Designing a nanobody against a Streptomyces anti-sigma factor antagonist

The surface this nanobody covers is a strand near the N terminus of its target, a Streptomyces anti-sigma factor antagonist, together with the largely hydrophobic face of a neighboring helix. Every structure and every effect described here rests on computational prediction rather than measurement.

Target: MTDSISVAKVTVELDVSTAGAMRKMLVDLVKQGRFFLVVDLTGVDHVDSTGVGVFIGVLKRIRAHDGALALVLTSDGVLRYFRWAGLTKVFPIFGTVDTAVEFLGREVPNAHA

Starting nanobody: QLQLVESGGGLVQAGGSLRLSCTASGRVGDMGWFRQGPGKEREFVASIDWSGTTTYYADSVKGRFTISRDNAKNTLYLQMNSLKSEDTAVYYCAKILLIIVDSSGYVIIGADVWGKGTRVTVSS

Predicted complex (target, then binder):
């Protein structure tokens, strides 16, 4: 069972016009006590530095609560950008939601103790 | 600067039907309907993905409302059947940014860019 894991599917491209609202929504999840997040980017064709900034900020907040954040993305272009920018060292990246959830399940303490 | 314009609201008797439309000024991915009743906060009604395959509905409208879209016309629809007085609200079309599902199956729908709304009044 994966209690405490939330899967957030991003349904818009991340740019200057969407980044503020996206950051607020994701930060609000963390404020509500959701410290284990899978961010599903499989519907996103492009991520730039503005979008990465959103995820770095959310990650920092999650880490302050001993949580974890995993990304799901499959676009070769986005993956190449992440690799070039050194972001694969920052975020665990997966090809499917199921594998990301399995990863976070190992990070969440077992049983509801 | 995406613009969303709702239409189709009006006065209808309880048990009746109404179809709402929302025309977008450009292509939009996931879209949804929200509503705000008198003295209430805005609440989620229904959402639909680009392909029309994945939909979510609030429990209060399941089985009575159907969301659909016509991508050739950049138009979103809400077919509302078996209307109740509790359905009285201003209905808003919205661009969906984020769909959150937790391990218990709880769903939160985050939206940005809203239309001005269309009023639906259900009389008894």
């Amino acid at each position: 069972m994966t209690d405490s894991i939330s899967v957030a599917k991003v349904t818009v491209e991340l740019d200057v016009s969407t980044a503020g609202a996206m950051r607020k929504m994701l930060v609000d999840l963390v404020k509500q006590g959701r410290f284990f997040l899978v961010v599903d980017l499989t519907g996103v064709d492009h991520v730039d530095s503005t979008g990465v900034g959103v995820f770095i900020g959310v990650l920092k907040r999650i880490r302050a609560h001993d949580g974890a954040l995993a990304l799901v993305l499959t676009s070769d272009g986005v993956l190449r950008y992440f690799r070039w920018a050194g972001l694969t060292k920052v975020f665990p990246i997966f090809g499917t939601v199921d594998t990301a959830v399995e990863f976070l399940g190992r990070e969440v303490p077992n049983a509801h103790a | 600067q995406l613009q969303l314009v709702e239409s189709g609201g009006g006065l209808v008797q309880a048990g009746g039907s109404l179809r709402l439309s929302c025309t977008a000024s450009g292509r939009v991915g996931d879209m949804g309907w929200f509503r705000q009743g008198p003295g209430k906060e805005r609440e989620f009604v229904a959402s639909i993905d680009w392909s029309g395959t994945t939909t979510y509905y609030a429990d209060s409208v399941k089985g009575r409302f159907t969301i659909s879209r016509d991508n050739a016309k950049n138009t979103l629809y809400l077919q509302m059947n078996s209307l109740k007085s509790e359905d009285t609200a201003v209905y808003y079309c919205a661009k969906i940014l984020l769909i959150i599902v937790d391990s218990s199956g709880y769903v939160i729908i985050g939206a940005d860019v809203w239309g001005k709304g269309t009023r639906v009044t259900v009389s008894s």

Numbering is sequential along each chain and follows no antibody scheme. At the start, binder residues 96 to 103 run beside the target's I5 to T11, hydrogen bonding through their backbone, while the binder's L97, L98 and I100 reach the helix. Each step modifies the current lead, the best design so far.

1. What follows from L to E at position 98? A large loss is predicted. The leucine nestles among the target's A8, V10, M22, M25 and L26, whereas the glutamate variant cannot be placed reliably. Burying a charge in this greasy pocket is probably too costly.

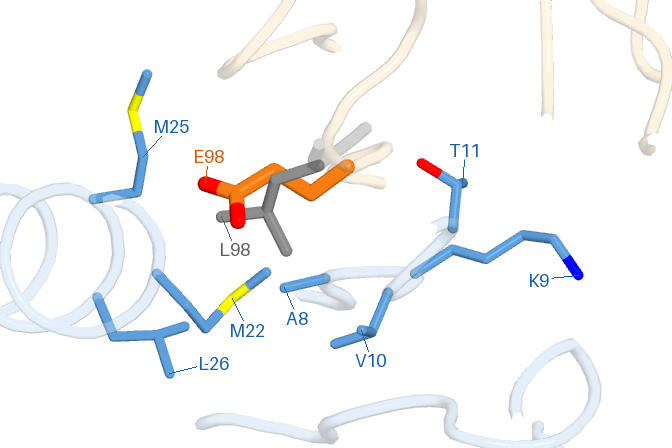
L to E at position 98 near target V10, M22 and L26, with the old side chain gray, the new one orange and target residues blue. These views use one predicted model apiece and draw its polar contacts as dashes; the text counts only contacts that most of the models share.

2. What about L to R at position 97, I to F at 100, D to L at 102 and I to W at 108? The set is predicted to be strongly deleterious. No dependable arrangement emerges. Arginine may suit the target's nonpolar V12, A21 and M25 poorly, and leucine cannot keep the salt bridge to target R34, but neither cause is isolated.

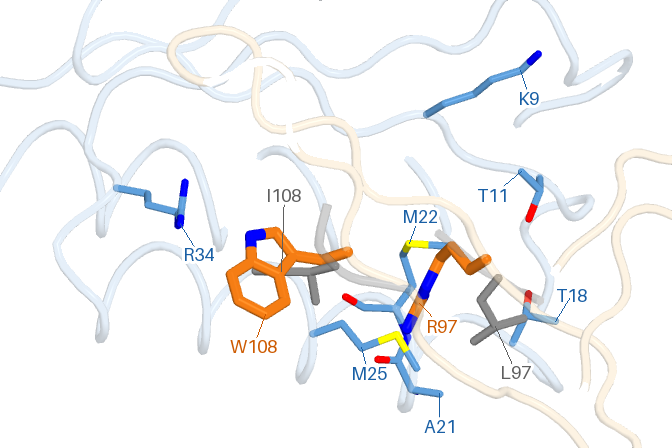
L to R at position 97 and I to W at 108, overlaid on the earlier pose near target A21, M25 and R34.

3. How do I to Y at position 96, S to K at 103 and A to F at 111 fare? This variant is predicted to bind far worse. The original I96 and S103 use their backbones to reach target T11 and I5, and A111 grazes target M25. Larger side chains may crowd the loop, though the new placement is too uncertain to tell.

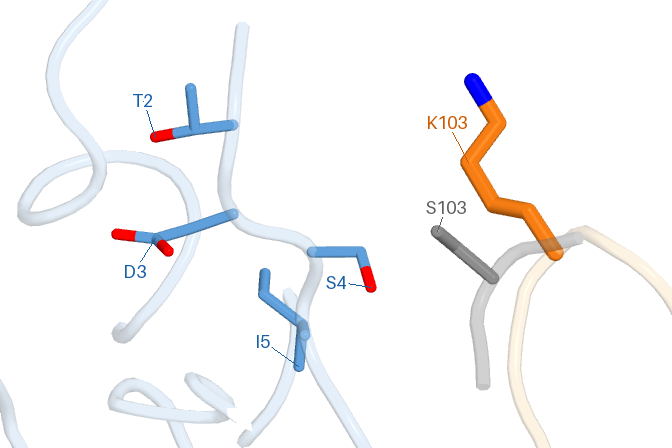
S to K at position 103 beside target D3, S4 and I5.

4. And I to A at position 96, L to Y at 97 and G to V at 110? They are expected to hurt greatly. The lead touches target T11, V12, A21 and M25 from these positions. The variant finds no clear fit, so contacts cannot single out a cause.

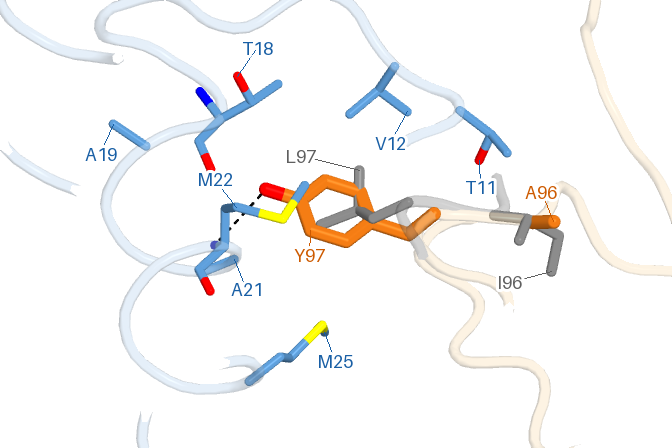
L to Y at position 97 and I to A at 96 near target T11, V12 and M25.

5. What does I to W at position 99 do? It is predicted to destabilize the complex severely. Isoleucine pairs its backbone with target K9 and leans on T11; with tryptophan, the binding geometry is unresolved. A compact, β-branched residue may suit this strand pairing better.

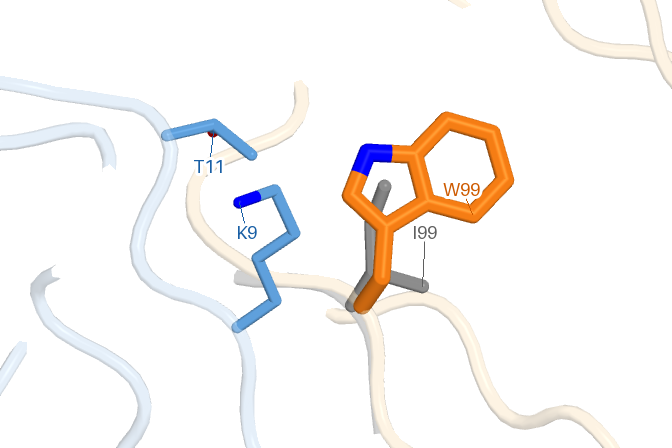
I to W at position 99 beside target K9 and T11.

6. How about I to Y at position 99? The result is a predicted loss. Tyrosine keeps the contacts with target K9 and T11, but the binder's L98 loses target A8, V10 and L26. A ring here seems to unsettle its neighbor.

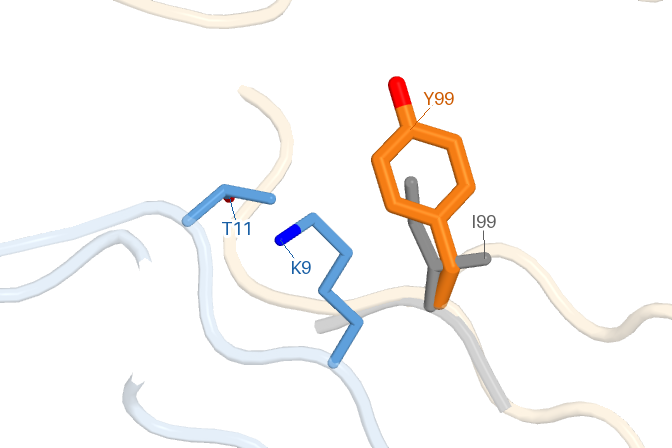
I to Y at position 99 with target K9 and T11.

7. What comes of I to E at position 99, S to K at 103 and I to W at 108? Much worse binding is predicted. The first two positions pair with the target backbone at K9 and I5, and the third skims L29, Q32 and R34. Without a trustworthy structure for the variant, the cause stays open.

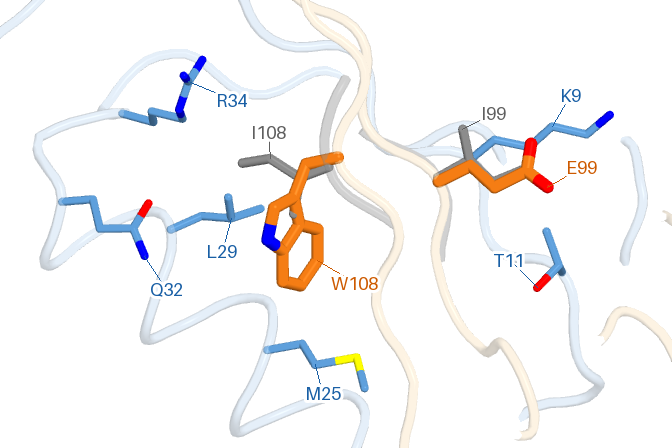
I to E at position 99 and I to W at 108 near target K9, T11 and L29.

8. What is the effect of L to D at position 98? It is predicted to be highly deleterious. Leucine's contacts with the target's strand and helix give way to no convincing fit. As with glutamate, the pocket appears to reject a carboxylate.

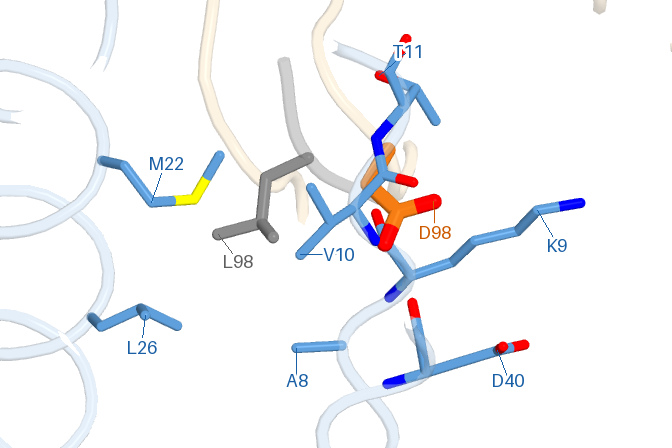
L to D at position 98, overlaid on the earlier pose near target V10, M22 and L26.

9. What happens with G to R at position 29? A gain is predicted, and this variant becomes the current lead. Glycine has no lasting contact, while arginine forms a salt bridge with target E13 and a hydrogen bond to the backbone of G43. Its length and positive charge seem well matched to this acidic patch.

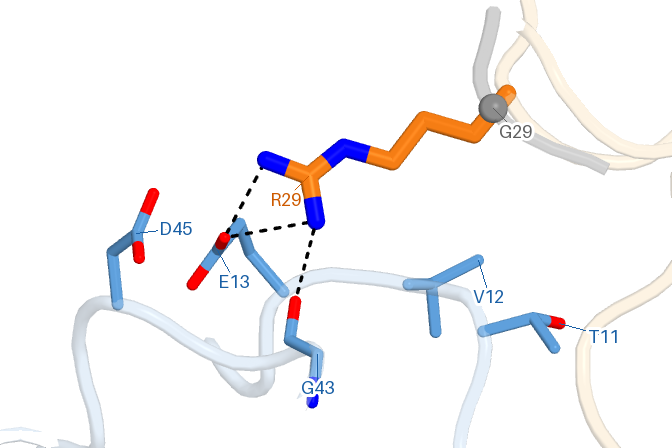
G to R at position 29 near target E13, G43 and D45.

10. How does S to L at position 103 fare? It is expected to hurt. The backbone bond to target I5 survives, and leucine adds packing against the target's I5 and V101, so the contacts do not explain the loss.

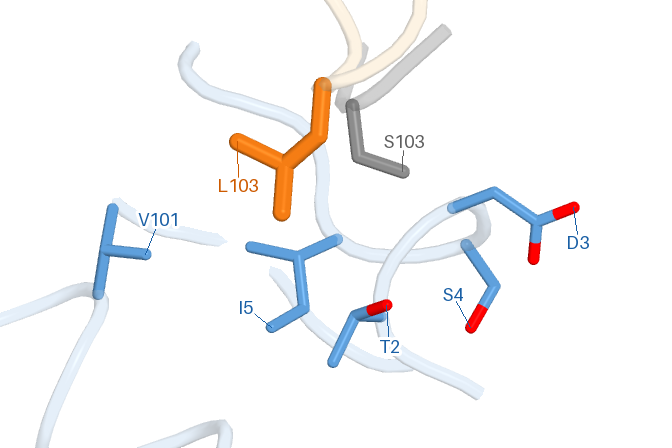
S to L at position 103 near target D3, I5 and V101.

11. What about L to F at position 97, I to L at 100, V to Y at 101 and A to S at 111? Together they are predicted to be beneficial, and all enter the current lead. The binder's F97 adds target T18 and M22 to leucine's contacts, L100 adds target R34, and Y101 lies against target M1 and V7, while S111 has no steady partner. Broader packing may outweigh the loss of the salt bridge to target E13.

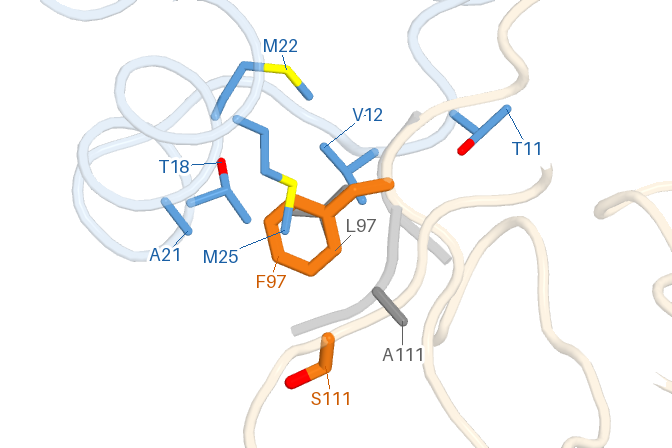
L to F at position 97 and A to S at 111 near target T18, M22 and M25.

12. What does L to V at position 100 do? It is predicted to be neutral, and the lead keeps leucine. Valine still meets target A8 and L29 but misses R34, suggesting that the extra reach matters little.

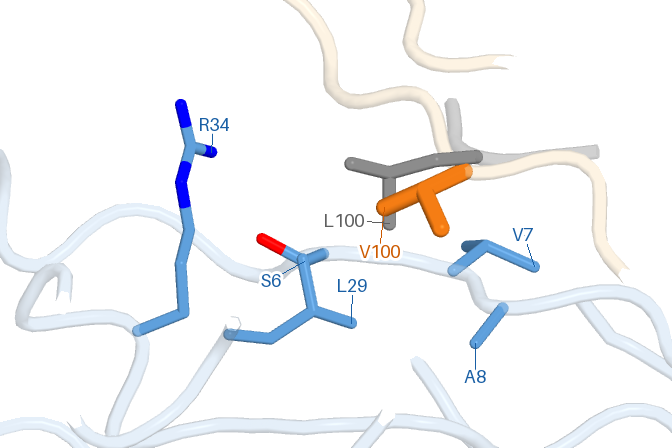
L to V at position 100 near target A8, L29 and R34.

13. And Y to V at position 101? This reversal is predicted to bind worse. The backbone bond to target V7 remains, but packing against target M1 and V7 disappears. Because the substitution comes alone, it supports a contribution from tyrosine, plausibly through its broad ring.

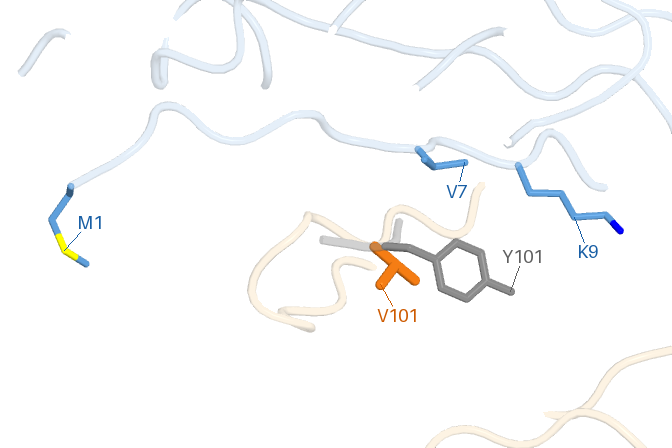
Y to V at position 101 beside target M1, V7 and K9.

14. What follows from F to A at position 97, Y to V at 101 and I to V at 109? A loss is predicted. Alanine no longer reaches target T18, A21 or M22, and V109 lets go of target M25. Since removing Y101 is already unfavorable alone, the cost of the other two is unclear.

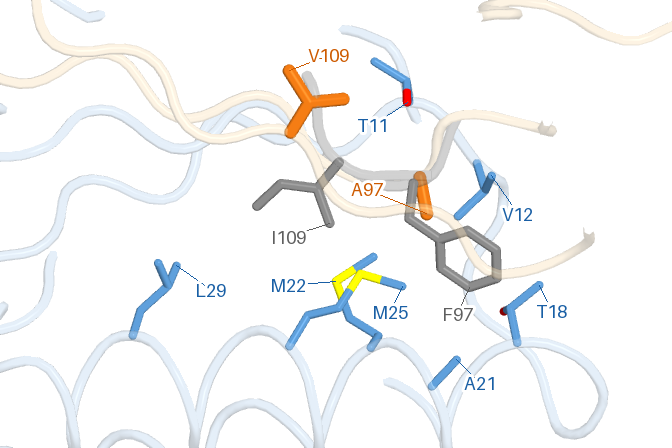
F to A at position 97 and I to V at 109 near target A21, M22 and M25.

15. How do R to F at position 29, D to E at 30, L to Y at 98 and Y to K at 101 fare? They are predicted to destabilize the complex greatly. The lead's contacts with target E13, T11, M22 and V7 are all at stake, and no reliable placement results. Tyrosine may overfill the pocket around position 98, but any of the four could contribute.

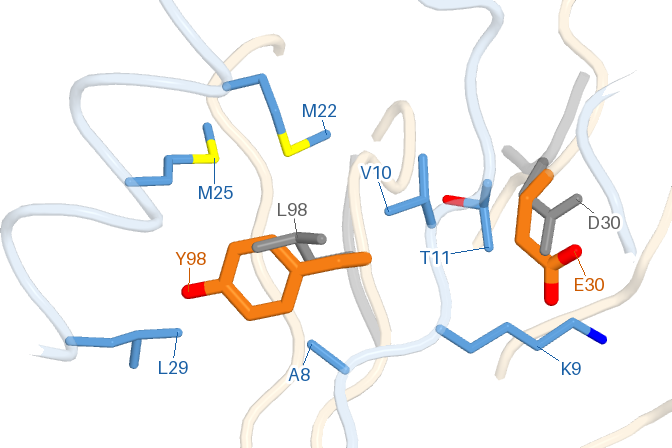
L to Y at position 98 and D to E at 30 near target V10, T11 and M22.

16. What about D to G at position 30, L to V at 98, L to I at 100 and Y to R at 101? The combination is predicted to be deleterious. Glycine gains a backbone bond to target T11 and isoleucine trades target R34 for M25, but valine misses target V10 and L26, and arginine lacks tyrosine's packing. Reduced nonpolar contact may be responsible.

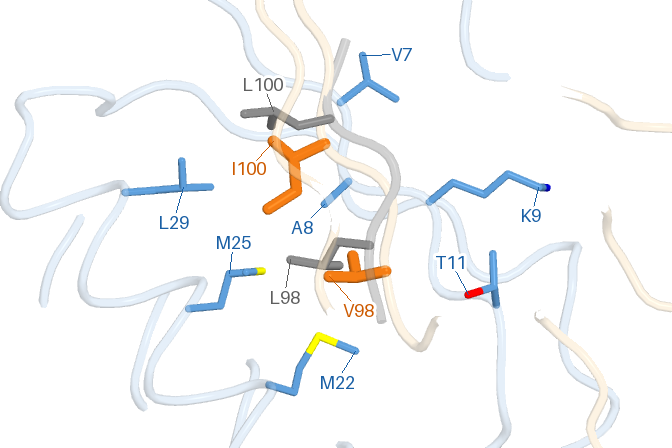
L to V at position 98 and L to I at 100 near target A8, M22 and L29.

17. What comes of D to T at position 102, Y to R at 106 and G to K at 110? The variant is predicted to bind better and becomes the current lead. Threonine gives up the salt bridge to target R34, position 106 still has no steady contact, and lysine rests on target M25, which glycine only brushes. Meanwhile, the binder's R29 forms salt bridges with target E13 and D45. No single substitution can take the credit.

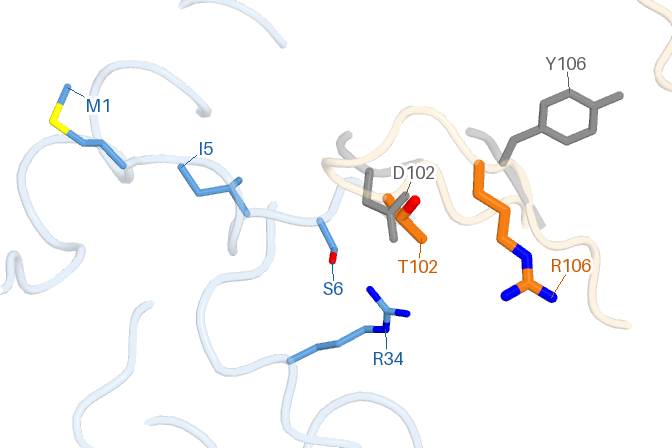
D to T at position 102 and Y to R at 106 with target I5, S6 and R34.

18. What happens with Y to M at position 101, T to H at 102 and K to W at 110? They bring a large predicted loss. Histidine hydrogen bonds to target S6 and R34, and tryptophan adds target L29. However, methionine loses the packing against target V7, and the binder's L98 loses its backbone bond to target T11. The new contacts may come at the expense of the loop's central fit.

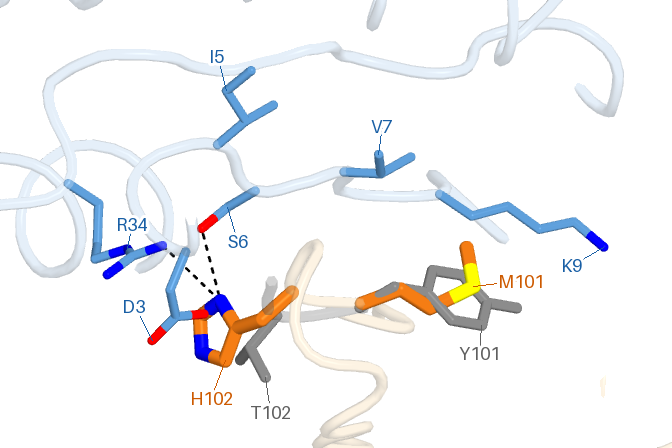
Y to M at position 101 and T to H at 102 near target S6, V7 and R34.

19. And F to T at position 97, L to N at 98 and D to P at 112? These are expected to hurt badly. All three original residues touch the target helix, and the variant has no credible bound arrangement. Polar side chains probably suit this face poorly, though proline could also distort the loop.

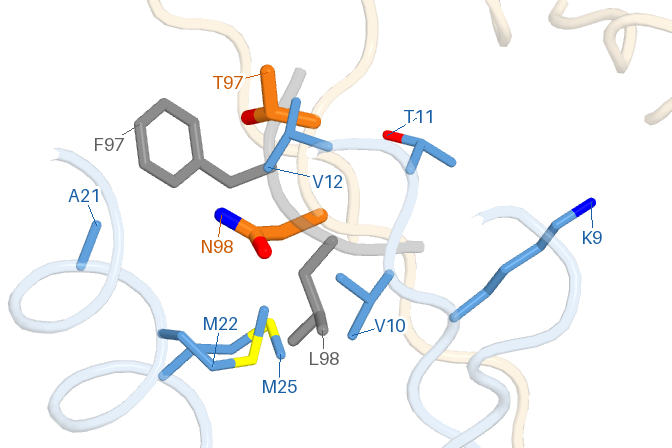
F to T at position 97 and L to N at 98 near target V10, V12 and M22.

The best design overall comes from step 17 and also carries the substitutions of steps 9 and 11. It is predicted to bind far better than the start, with a confidently modelled interface.

Final nanobody: QLQLVESGGGLVQAGGSLRLSCTASGRVRDMGWFRQGPGKEREFVASIDWSGTTTYYADSVKGRFTISRDNAKNTLYLQMNSLKSEDTAVYYCAKIFLILYTSSGRVIIKSDVWGKGTRVTVSS

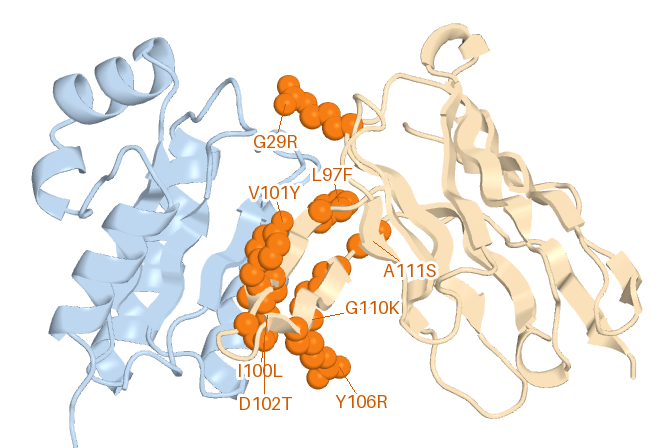
The final complex, with the target pale blue, the binder pale orange and side chains that differ from the start as orange spheres.

The predictions favor a binder loop that pairs its backbone with target V7, K9 and T11 and turns hydrophobic side chains toward the helix. On the binder, that means leucine at 98, isoleucine at 99, an aliphatic residue at 100 and tyrosine at 101, with arginine at 29 facing the target's acidic E13 and D45. Phenylalanine at 97 and lysine at 110 also cover the helix, although both are favored only as parts of combinations. The predictions argue against acids at 98, large aromatics at 99 and leucine at 103, and against assuming that added contacts alone improve a design.